# Nanobody swaps against a protochlorophyllide reductase subunit B-like protein

The target is the light-independent protochlorophyllide reductase subunit B-like C-terminal domain-containing protein from Bacillales.

Target sequence: MKWQDESAQLLDELMKPLPVFVRPMAKKSIKSKVEQVAQQAGAEEVNKDHVVRGYIMAAPDKSRAVTALEANQIDLSPYADLLK

Starting nanobody, numbered sequentially along its chain: QVQLQESGGGLVQAGGSLRLSCAASGSIGSINFMGWYRQAPGKQREFVAISLDGETIYAGSVKGRFTISRDNAKNTVYLQMNSLEPEDTAVYYCNVILLPEQYWGQGTQVTVSA

This is the structural model for those sequences.
């Protein structure tokens, strides 16, 4: 599935808190969830909205996910239901 | 909150085996790395093994001797340590990575006598 450049860049930024040697495994797992989100939305390409949704769904601690997303200048108001 | 309970450490003679366990409790997401690091006296903490979704990575020094496995239903990771040598003597730490944070156990001592 094709990714917009901005979406791929966002995913890479979200991996930076992780140890370098696990980032490829983490990216693989999150890419899978993000692509599921995009496919269920009927999209042809992965955009930043899909990345944000997949990341939140993967995160066990929503407050920490919020901090990471806000550090990347993401407006979280569209995702309130996912963050409760 | 994630809490980690380690067990299985102890004293063993060279050539022997031990099995470490670490149970994680609390909010565990679908993407969680579970693994082990160790710290020998006077050395920096070093990576031993980690697992995600059936994929595993081992430090070269333990490959072929140590096996990581996990029981996802119990959120428990195991480290089977075979062919132990005195150089494996260290405090072994359970490590859990839950995006975007990581968590550490208190450590369990493994001592391998000649």
């Amino acid at each position: 599935m094709k990714w917009q450049d901005e979406s791929a860049q966002l995913l890479d930024e979200l991996m930076k808190p992780l140890p370098v040697f696990v980032r490829p495994m983490a990216k693989k797992s999150i890419k899978s969830k993000v692509e599921q989100v995009a496919q269920q939305a009927g999209a042809e390409e992965v955009n930043k909205d899909h990345v944000v949704r997949g990341y939140i769904m993967a995160a066990p601690d929503k407050s920490r996910a919020v901090t990471a997303l806000e550090a990347n200048q993401i407006d979280l108001s569209p995702y309130a239901d996912l963050l409760k | 909150q994630v809490q980690l309970q380690e067990s299985g450490g102890g004293l063993v003679q060279a050539g022997g085996s031990l099995r470490l366990s670490c149970a994680a409790s609390g909010s565990i997401g679908s993407i969680n790395f579970m693994g082990w690091y160790r710290q020998a006296p006077g050395k920096q903490r070093e990576f031993v093994a980690i697992s995600l979704d059936g994929e595993t990575i081992y430090a070269g020094s333990v490959k072929g001797r140590f096996t990581i496995s996990r029981d996802n239903a119990k959120n428990t990771v195991y480290l089977q340590m075979n062919s132990l040598e005195p150089e494996d003597t260290a405090v072994y730490y359970c490590n859990v990575i839950l995006l975007p944070e990581q968590y550490w156990g208190q450590g369990t001592q493994v001592t391998v006598s000649a």

All structures and binding effects described here are computed predictions, not experimental measurements.

## Ile28 to Leu, Leu99 to Ile and Pro100 to Ala

What happens when the binder takes Leu28 in CDR1, plus Ile99 and Ala100 in CDR3?

The variant ranks higher and becomes the best design so far. Leu99 lay against target Leu18, Ile30 and Tyr55; Ile99 trades Leu18 for Met15 and Ala59, and may fit this hydrophobic patch better. Ala100 keeps proline's contact with target Arg64 but loses Pro17, while position 28 still only grazes target Pro60. No single swap can take the credit.

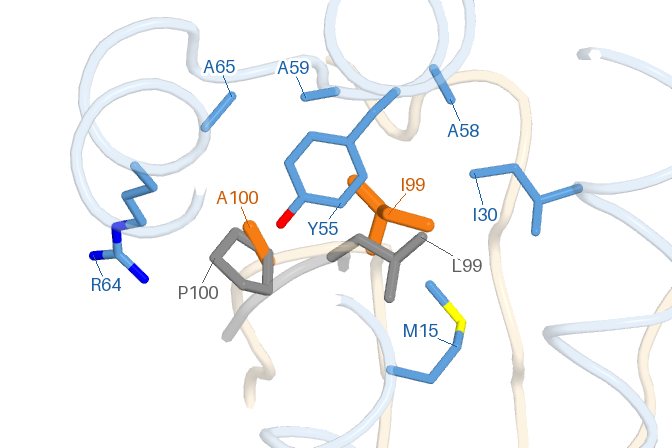
Leu99 to Ile and Pro100 to Ala, with old side chains gray, new ones orange, and target residues including Ile30, Tyr55 and Arg64 blue. Here and below, any dashes link polar atoms that lie close in one sampled model; the discussion ignores those that don't recur across predictions.

## Leu52 to Lys and Leu98 to Phe

How does the binder fare with a charged Lys52 in CDR2 and an aromatic Phe98 in CDR3?

It ranks far lower, and both swaps are dropped. Leu52 rested on target Met25, while Leu98 skimmed target Leu18 and Pro60. The variant cannot be placed reliably, so the cost of a charge beside nonpolar methionine is only a possible explanation.

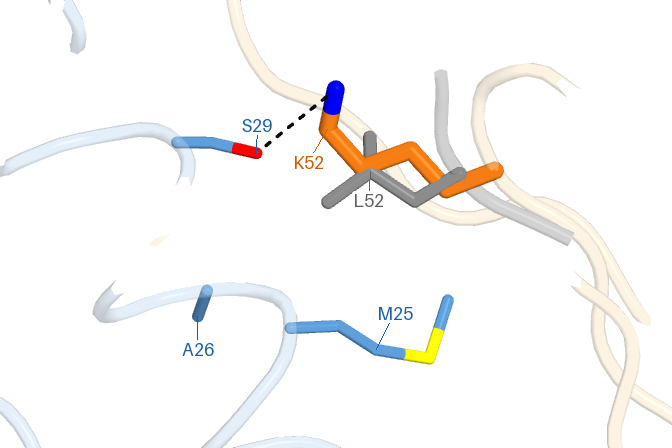
Leu52 to Lys beside target Met25, Ala26 and Ser29.

## Leu28 to Asn, Phe33 to Tyr and Ile97 to Ala

What follows from making CDR1 more polar with Asn28 and Tyr33 while trimming Ile97 to Ala?

Predicted affinity is much lower, and nothing is kept. Binder Phe33 covered target Val22, Met25 and Ala26, and Ile97 met target Pro19. Burying a hydroxyl or removing hydrophobic bulk could each hurt, but there is no dependable bound structure to check.

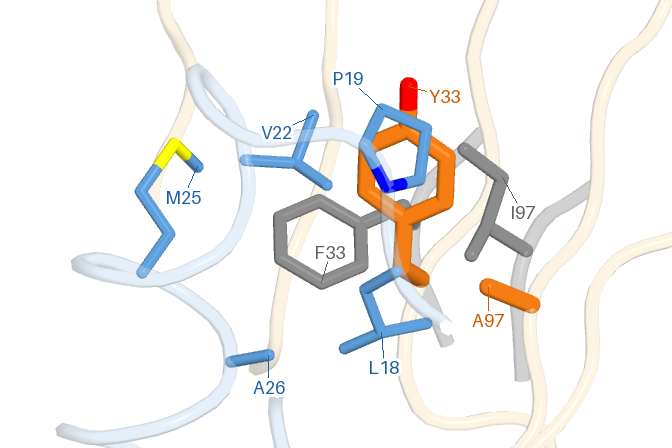
Phe33 to Tyr and Ile97 to Ala near target Pro19, Val22 and Met25.

## Gly29 to Tyr and Ala100 to Asp

How do a bulky Tyr29 and an acidic Asp100 affect the binder?

They are predicted to diminish binding sharply and are discarded. Gly29 lightly touched target Ala58 and Pro60, where a ring may not fit. Ala100 sat against target Arg64, a conceivable partner for aspartate, but the new complex is too uncertain to show any pairing.

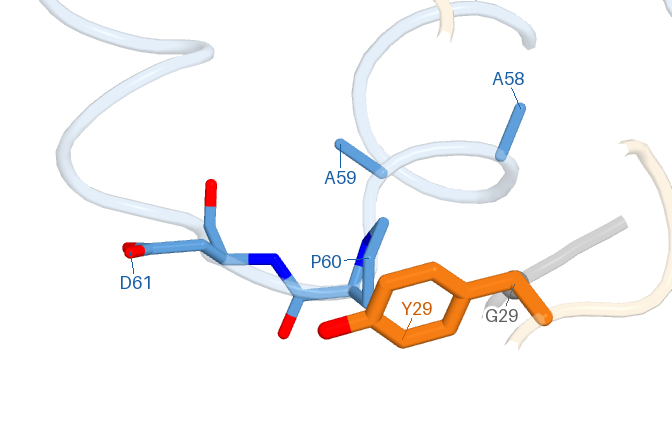
Gly29 to Tyr, laid onto the earlier design's pose, near target Ala58 and Pro60.

## Ser30 to Asp

What does Ser30 to Asp do in the binder's CDR1?

The ranking is essentially unchanged, so Ser30 stays. Serine only brushed target Lys33 and Ala58, whereas aspartate leans on Lys33 and forms a salt bridge. The attraction may merely repay the cost of stripping water from the charges.

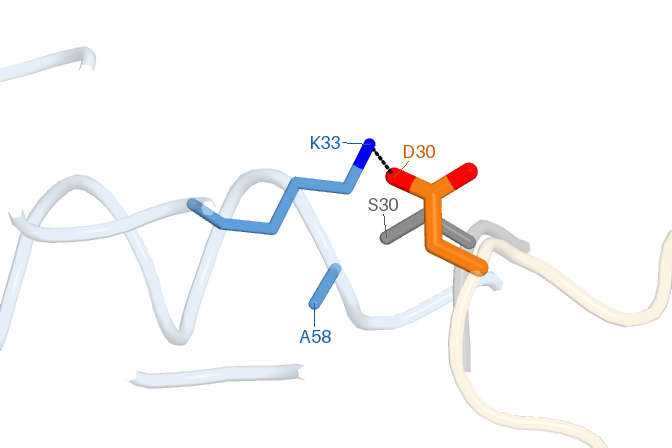
Ser30 to Asp with target Lys33 and Ala58.

## Leu52 to Phe

How does the binder respond to Leu52 to Phe in CDR2?

This swap is predicted to boost binding and is carried forward. Leucine contacted target Met25; the ring reaches Ser29 too, and binder Glu55 now meets Met25. Broader coverage of this helix plausibly outweighs the losses, which include the hydrogen bond from binder Asp53 to target Ser29.

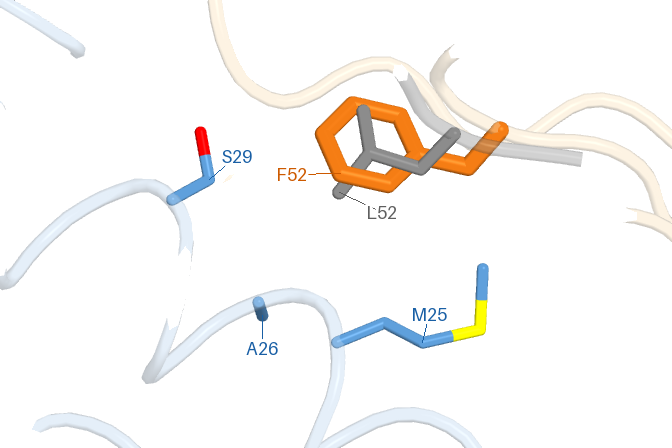
Leu52 to Phe beside target Met25, Ala26 and Ser29.

## Glu101 to Ser

What comes of removing a CDR3 charge with Glu101 to Ser?

Predicted affinity stays about level, and the swap is not adopted. Binder Glu101 formed a salt bridge with target Arg64 but also lay near the negative target Asp61. Serine still touches Arg64 while giving up both attraction and repulsion, which may roughly cancel.

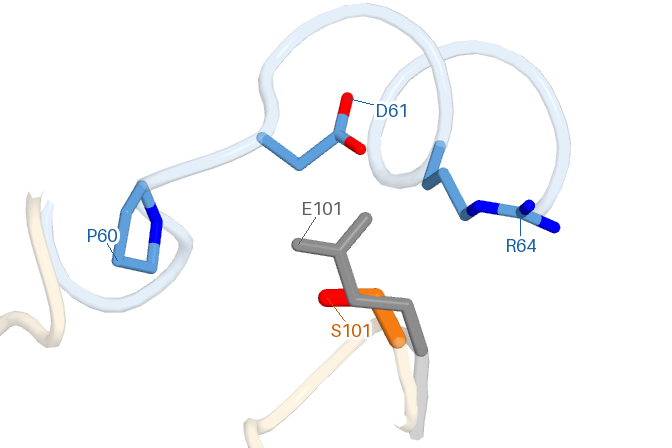
Glu101 to Ser with target Pro60, Asp61 and Arg64.

## Phe52 to Tyr and Ile99 to Leu

Where does the binder rank with Tyr52 and a return to Leu99?

It ranks far below the best design so far, which stays in place. Tyr52 keeps the ring's contacts with target Met25 and Ser29 and adds a hydrogen bond to Ser29. Leu99 retains target Ile30, Tyr55 and Ala59 and adds Ala58. These contacts do not explain the drop.

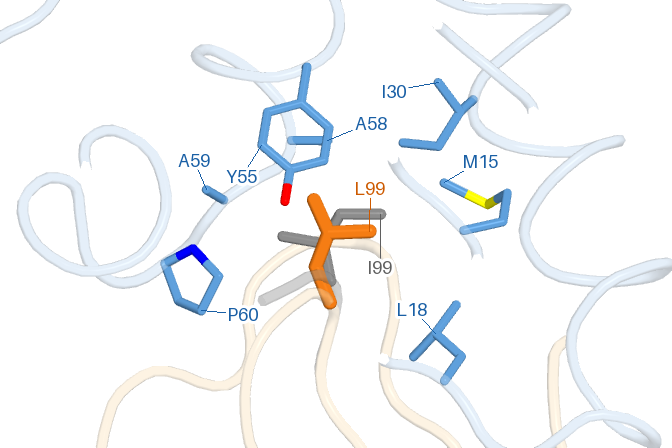
Ile99 to Leu among target Ile30, Tyr55, Ala58 and Ala59.

## Gly29 to Asp and Ile99 to Tyr

What if the binder carries an acidic Asp29 and an aromatic Tyr99?

It is expected to be a much weaker binder and is set aside. Ile99 nestled against target Ile30, Tyr55 and Ala59, where tyrosine may be too large. Aspartate may also crowd target Ala58 and Pro60, which glycine just reached. Without a trustworthy placement, both ideas remain inferences.

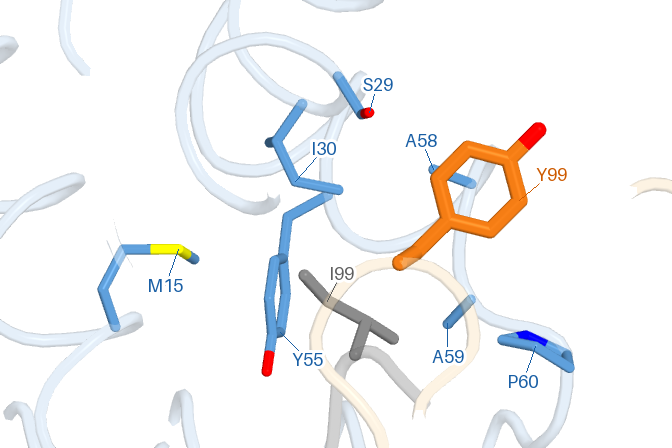
Ile99 to Tyr among target Ile30, Tyr55 and Ala59.

## Ile99 to Phe

How does Ile99 to Phe, a ring without a hydroxyl, fare alone?

The variant ranks far worse, so binder Ile99 stays. Its contacts with target Ile30, Tyr55 and Ala59 give way to an ill-defined complex. Since phenylalanine is also hydrophobic, size or shape is the likely problem.

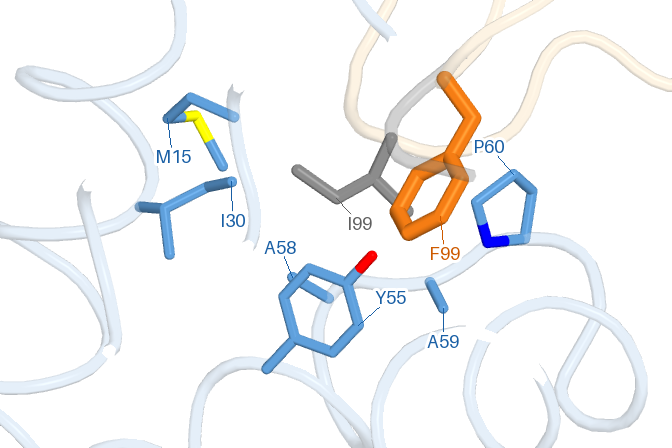
Ile99 to Phe near target Met15, Ile30 and Tyr55.

## Ile99 to Leu

What does Ile99 to Leu, a change only in branching, do by itself?

Predicted affinity is lower, and isoleucine is retained. Binder Leu99 keeps target Tyr55 and Ala59 and gains Ala58, but loses Ile30. Branching next to the backbone seems to suit this patch. The steeper fall when Tyr52 accompanies Leu99 suggests that the tyrosine adds a cost there, despite its hydrogen bond.

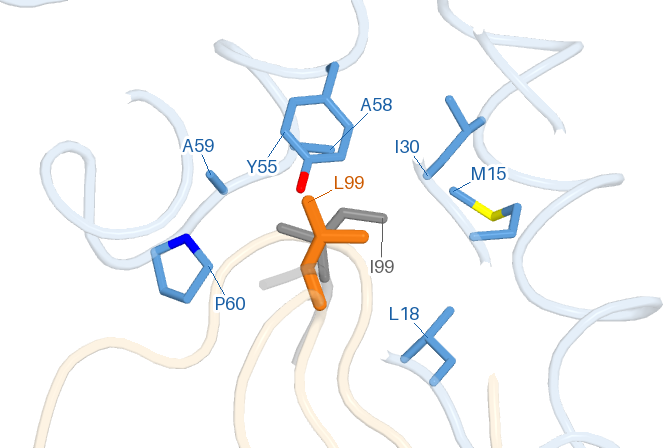
Ile99 to Leu with target Ile30, Tyr55, Ala58 and Ala59.

## Leu28 to Phe, Ile31 to Leu and Phe52 to Met

What results when Phe28, Leu31 and Met52 reshape the binder's hydrophobic surface?

The design ranks much lower and is dropped. Ile31 lay against target Ala26 and Ile30, Phe52 against target Met25 and Ser29, and Leu28 hardly reached the target. No reliable new contacts emerge; shape may matter here too, but the swaps cannot be separated.

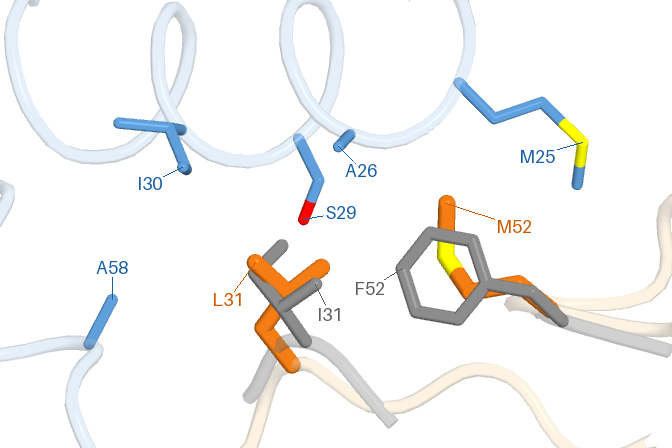
Ile31 to Leu and Phe52 to Met near target Met25, Ser29 and Ile30.

## Leu28 to Ile and Leu98 to Ala

What is the effect of restoring binder Ile28 while shortening Leu98 to Ala?

The pair is predicted to diminish binding greatly and is not kept. Position 28 still grazes target Pro60, and Ala98 settles against that proline, which Leu98 only skimmed. Elsewhere, binder Phe52 loses target Ser29 and binder Glu55 loses target Met25, so the cost may arise away from the swaps.

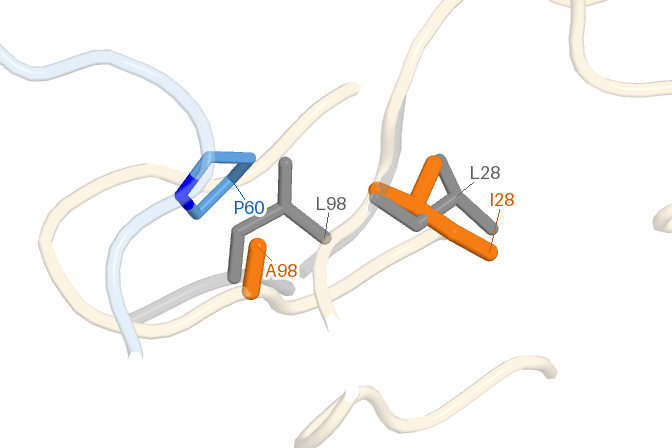
Leu98 to Ala and Leu28 to Ile around target Pro60.

## Ser27 to Val

How does Ser27 to Val, at the edge of the binder's interface, turn out?

Predicted affinity is far lower, and valine is rejected. Serine brushed target Pro60, while valine finds no lasting contact and the binder shifts. CDR3 gains contacts with target Pro60 and Met15, but binder Ile31, Phe33 and Phe52 lose target Ile30, Ala26 and Met25, respectively. A looser hold on that helix may explain the fall.

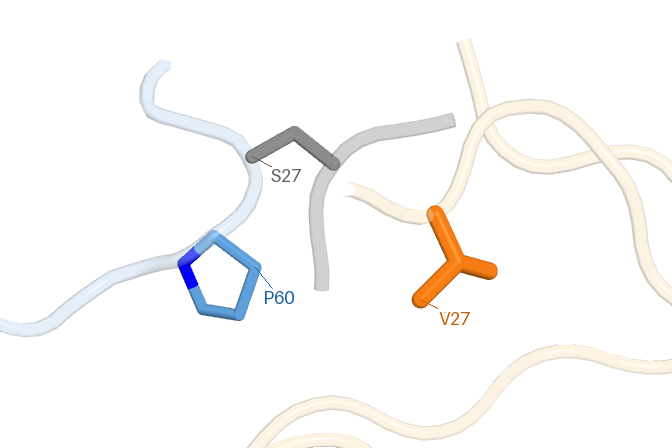
Ser27 to Val near target Pro60.

## Phe33 to Val, Ile50 to Met and Ile99 to Tyr

How does the binder rank with a smaller Val33, a flexible Met50 and a larger Tyr99?

It ranks far worse, and the best design so far stands. Phe33 covered target Val22, Met25 and Ala26, Ile50 met target Phe21, and Ile99 sat by target Tyr55. No convincing bound arrangement is found. This fits the other trials with rings at 99, though either accompanying swap could contribute.

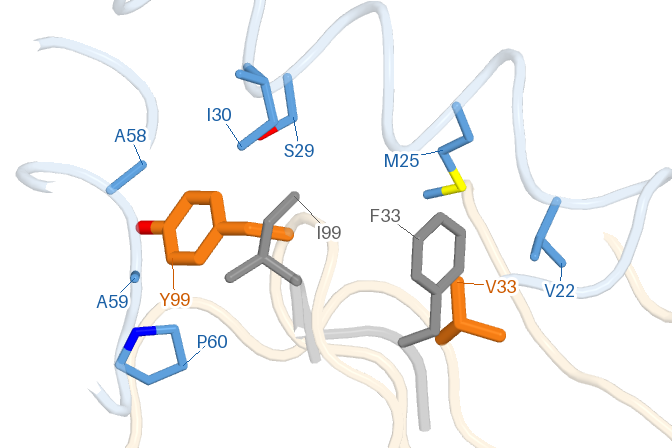
Ile99 to Tyr and Phe33 to Val near target Val22, Met25 and Ile30.

## Ser27 to Asp and Glu101 to Ser

What happens when the binder gains an acid with Asp27 and sheds one with Ser101?

It is expected to be a stronger binder and becomes the best design so far. Asp27 rests on target Pro60, which serine only brushed. Ser101 scarcely touches target Asp61 and Arg64, giving up both repulsion and salt bridge. Binder Ser30 gains a hydrogen bond to target Lys33, and binder Ile31 gains target Ser29 and Lys33. Since Glu101 to Ser alone makes little difference, Asp27 probably matters, by itself or with Ser101, perhaps by seating CDR1 better.

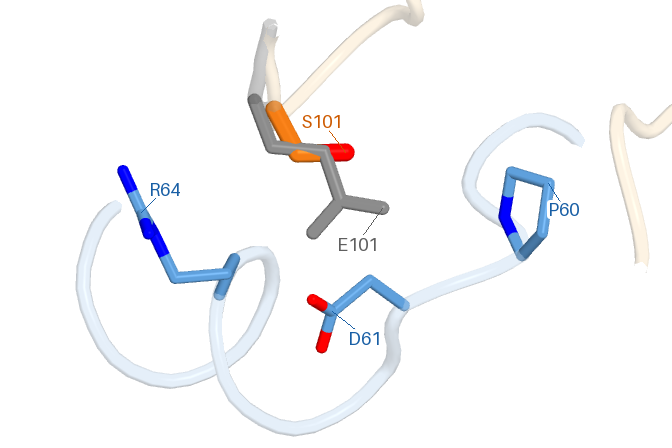
Glu101 to Ser beside target Pro60, Asp61 and Arg64.

## Phe33 to Tyr, Leu98 to Phe and Ala100 to Leu

What do the larger Tyr33, Phe98 and Leu100 do to the binder?

It ranks much lower, and the swaps are discarded. Phe33 lay on target Val22, Met25 and Ala26, Leu98 on target Pro60, and Ala100 on target Arg64 and Ala65. Added bulk may crowd these sites, but the modelled complex is too doubtful to show where.

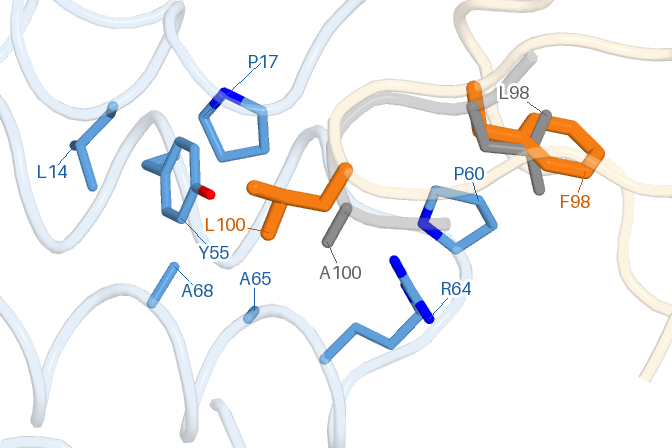
Ala100 to Leu and Leu98 to Phe near target Pro60, Arg64 and Ala65.

## What this target wants from a binder

The best design overall carries Ser27 to Asp, Ile28 to Leu, Leu52 to Phe, Leu99 to Ile, Pro100 to Ala and Glu101 to Ser. It ranks far higher than the start, and its interface is predicted with moderate confidence.

Final sequence: QVQLQESGGGLVQAGGSLRLSCAASGDLGSINFMGWYRQAPGKQREFVAISFDGETIYAGSVKGRFTISRDNAKNTVYLQMNSLEPEDTAVYYCNVILIASQYWGQGTQVTVSA

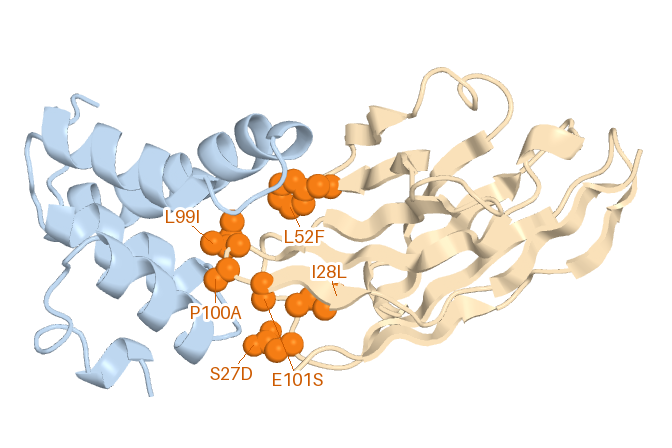
The final complex, with the target pale blue, the binder pale orange and side chains that differ from the start as orange spheres.

The predictions favor closely fitted hydrophobic side chains along the target helix from Phe21 to Lys33. Binder Ile31, Phe33 and Phe52 lie along it, while Phe47 and Ile50 meet target Phe21. At binder position 52, phenylalanine ranks above leucine. In CDR3, they favor Ile99 against target Ile30 and Tyr55, ahead of leucine and far ahead of phenylalanine.

Around this core, the favored design places a small Ala100 by target Arg64, bonds Ser30 to target Lys33, and combines Asp27 with Ser101. Adding a salt bridge at binder position 30 or removing one at 101 makes little predicted difference alone.

On the binder, the predictions argue against valine at 27 and rings at 99. More tentatively, since these swaps come only in combinations, they disfavor tyrosine at 33 or 52 and replacing Gly29 or Leu98.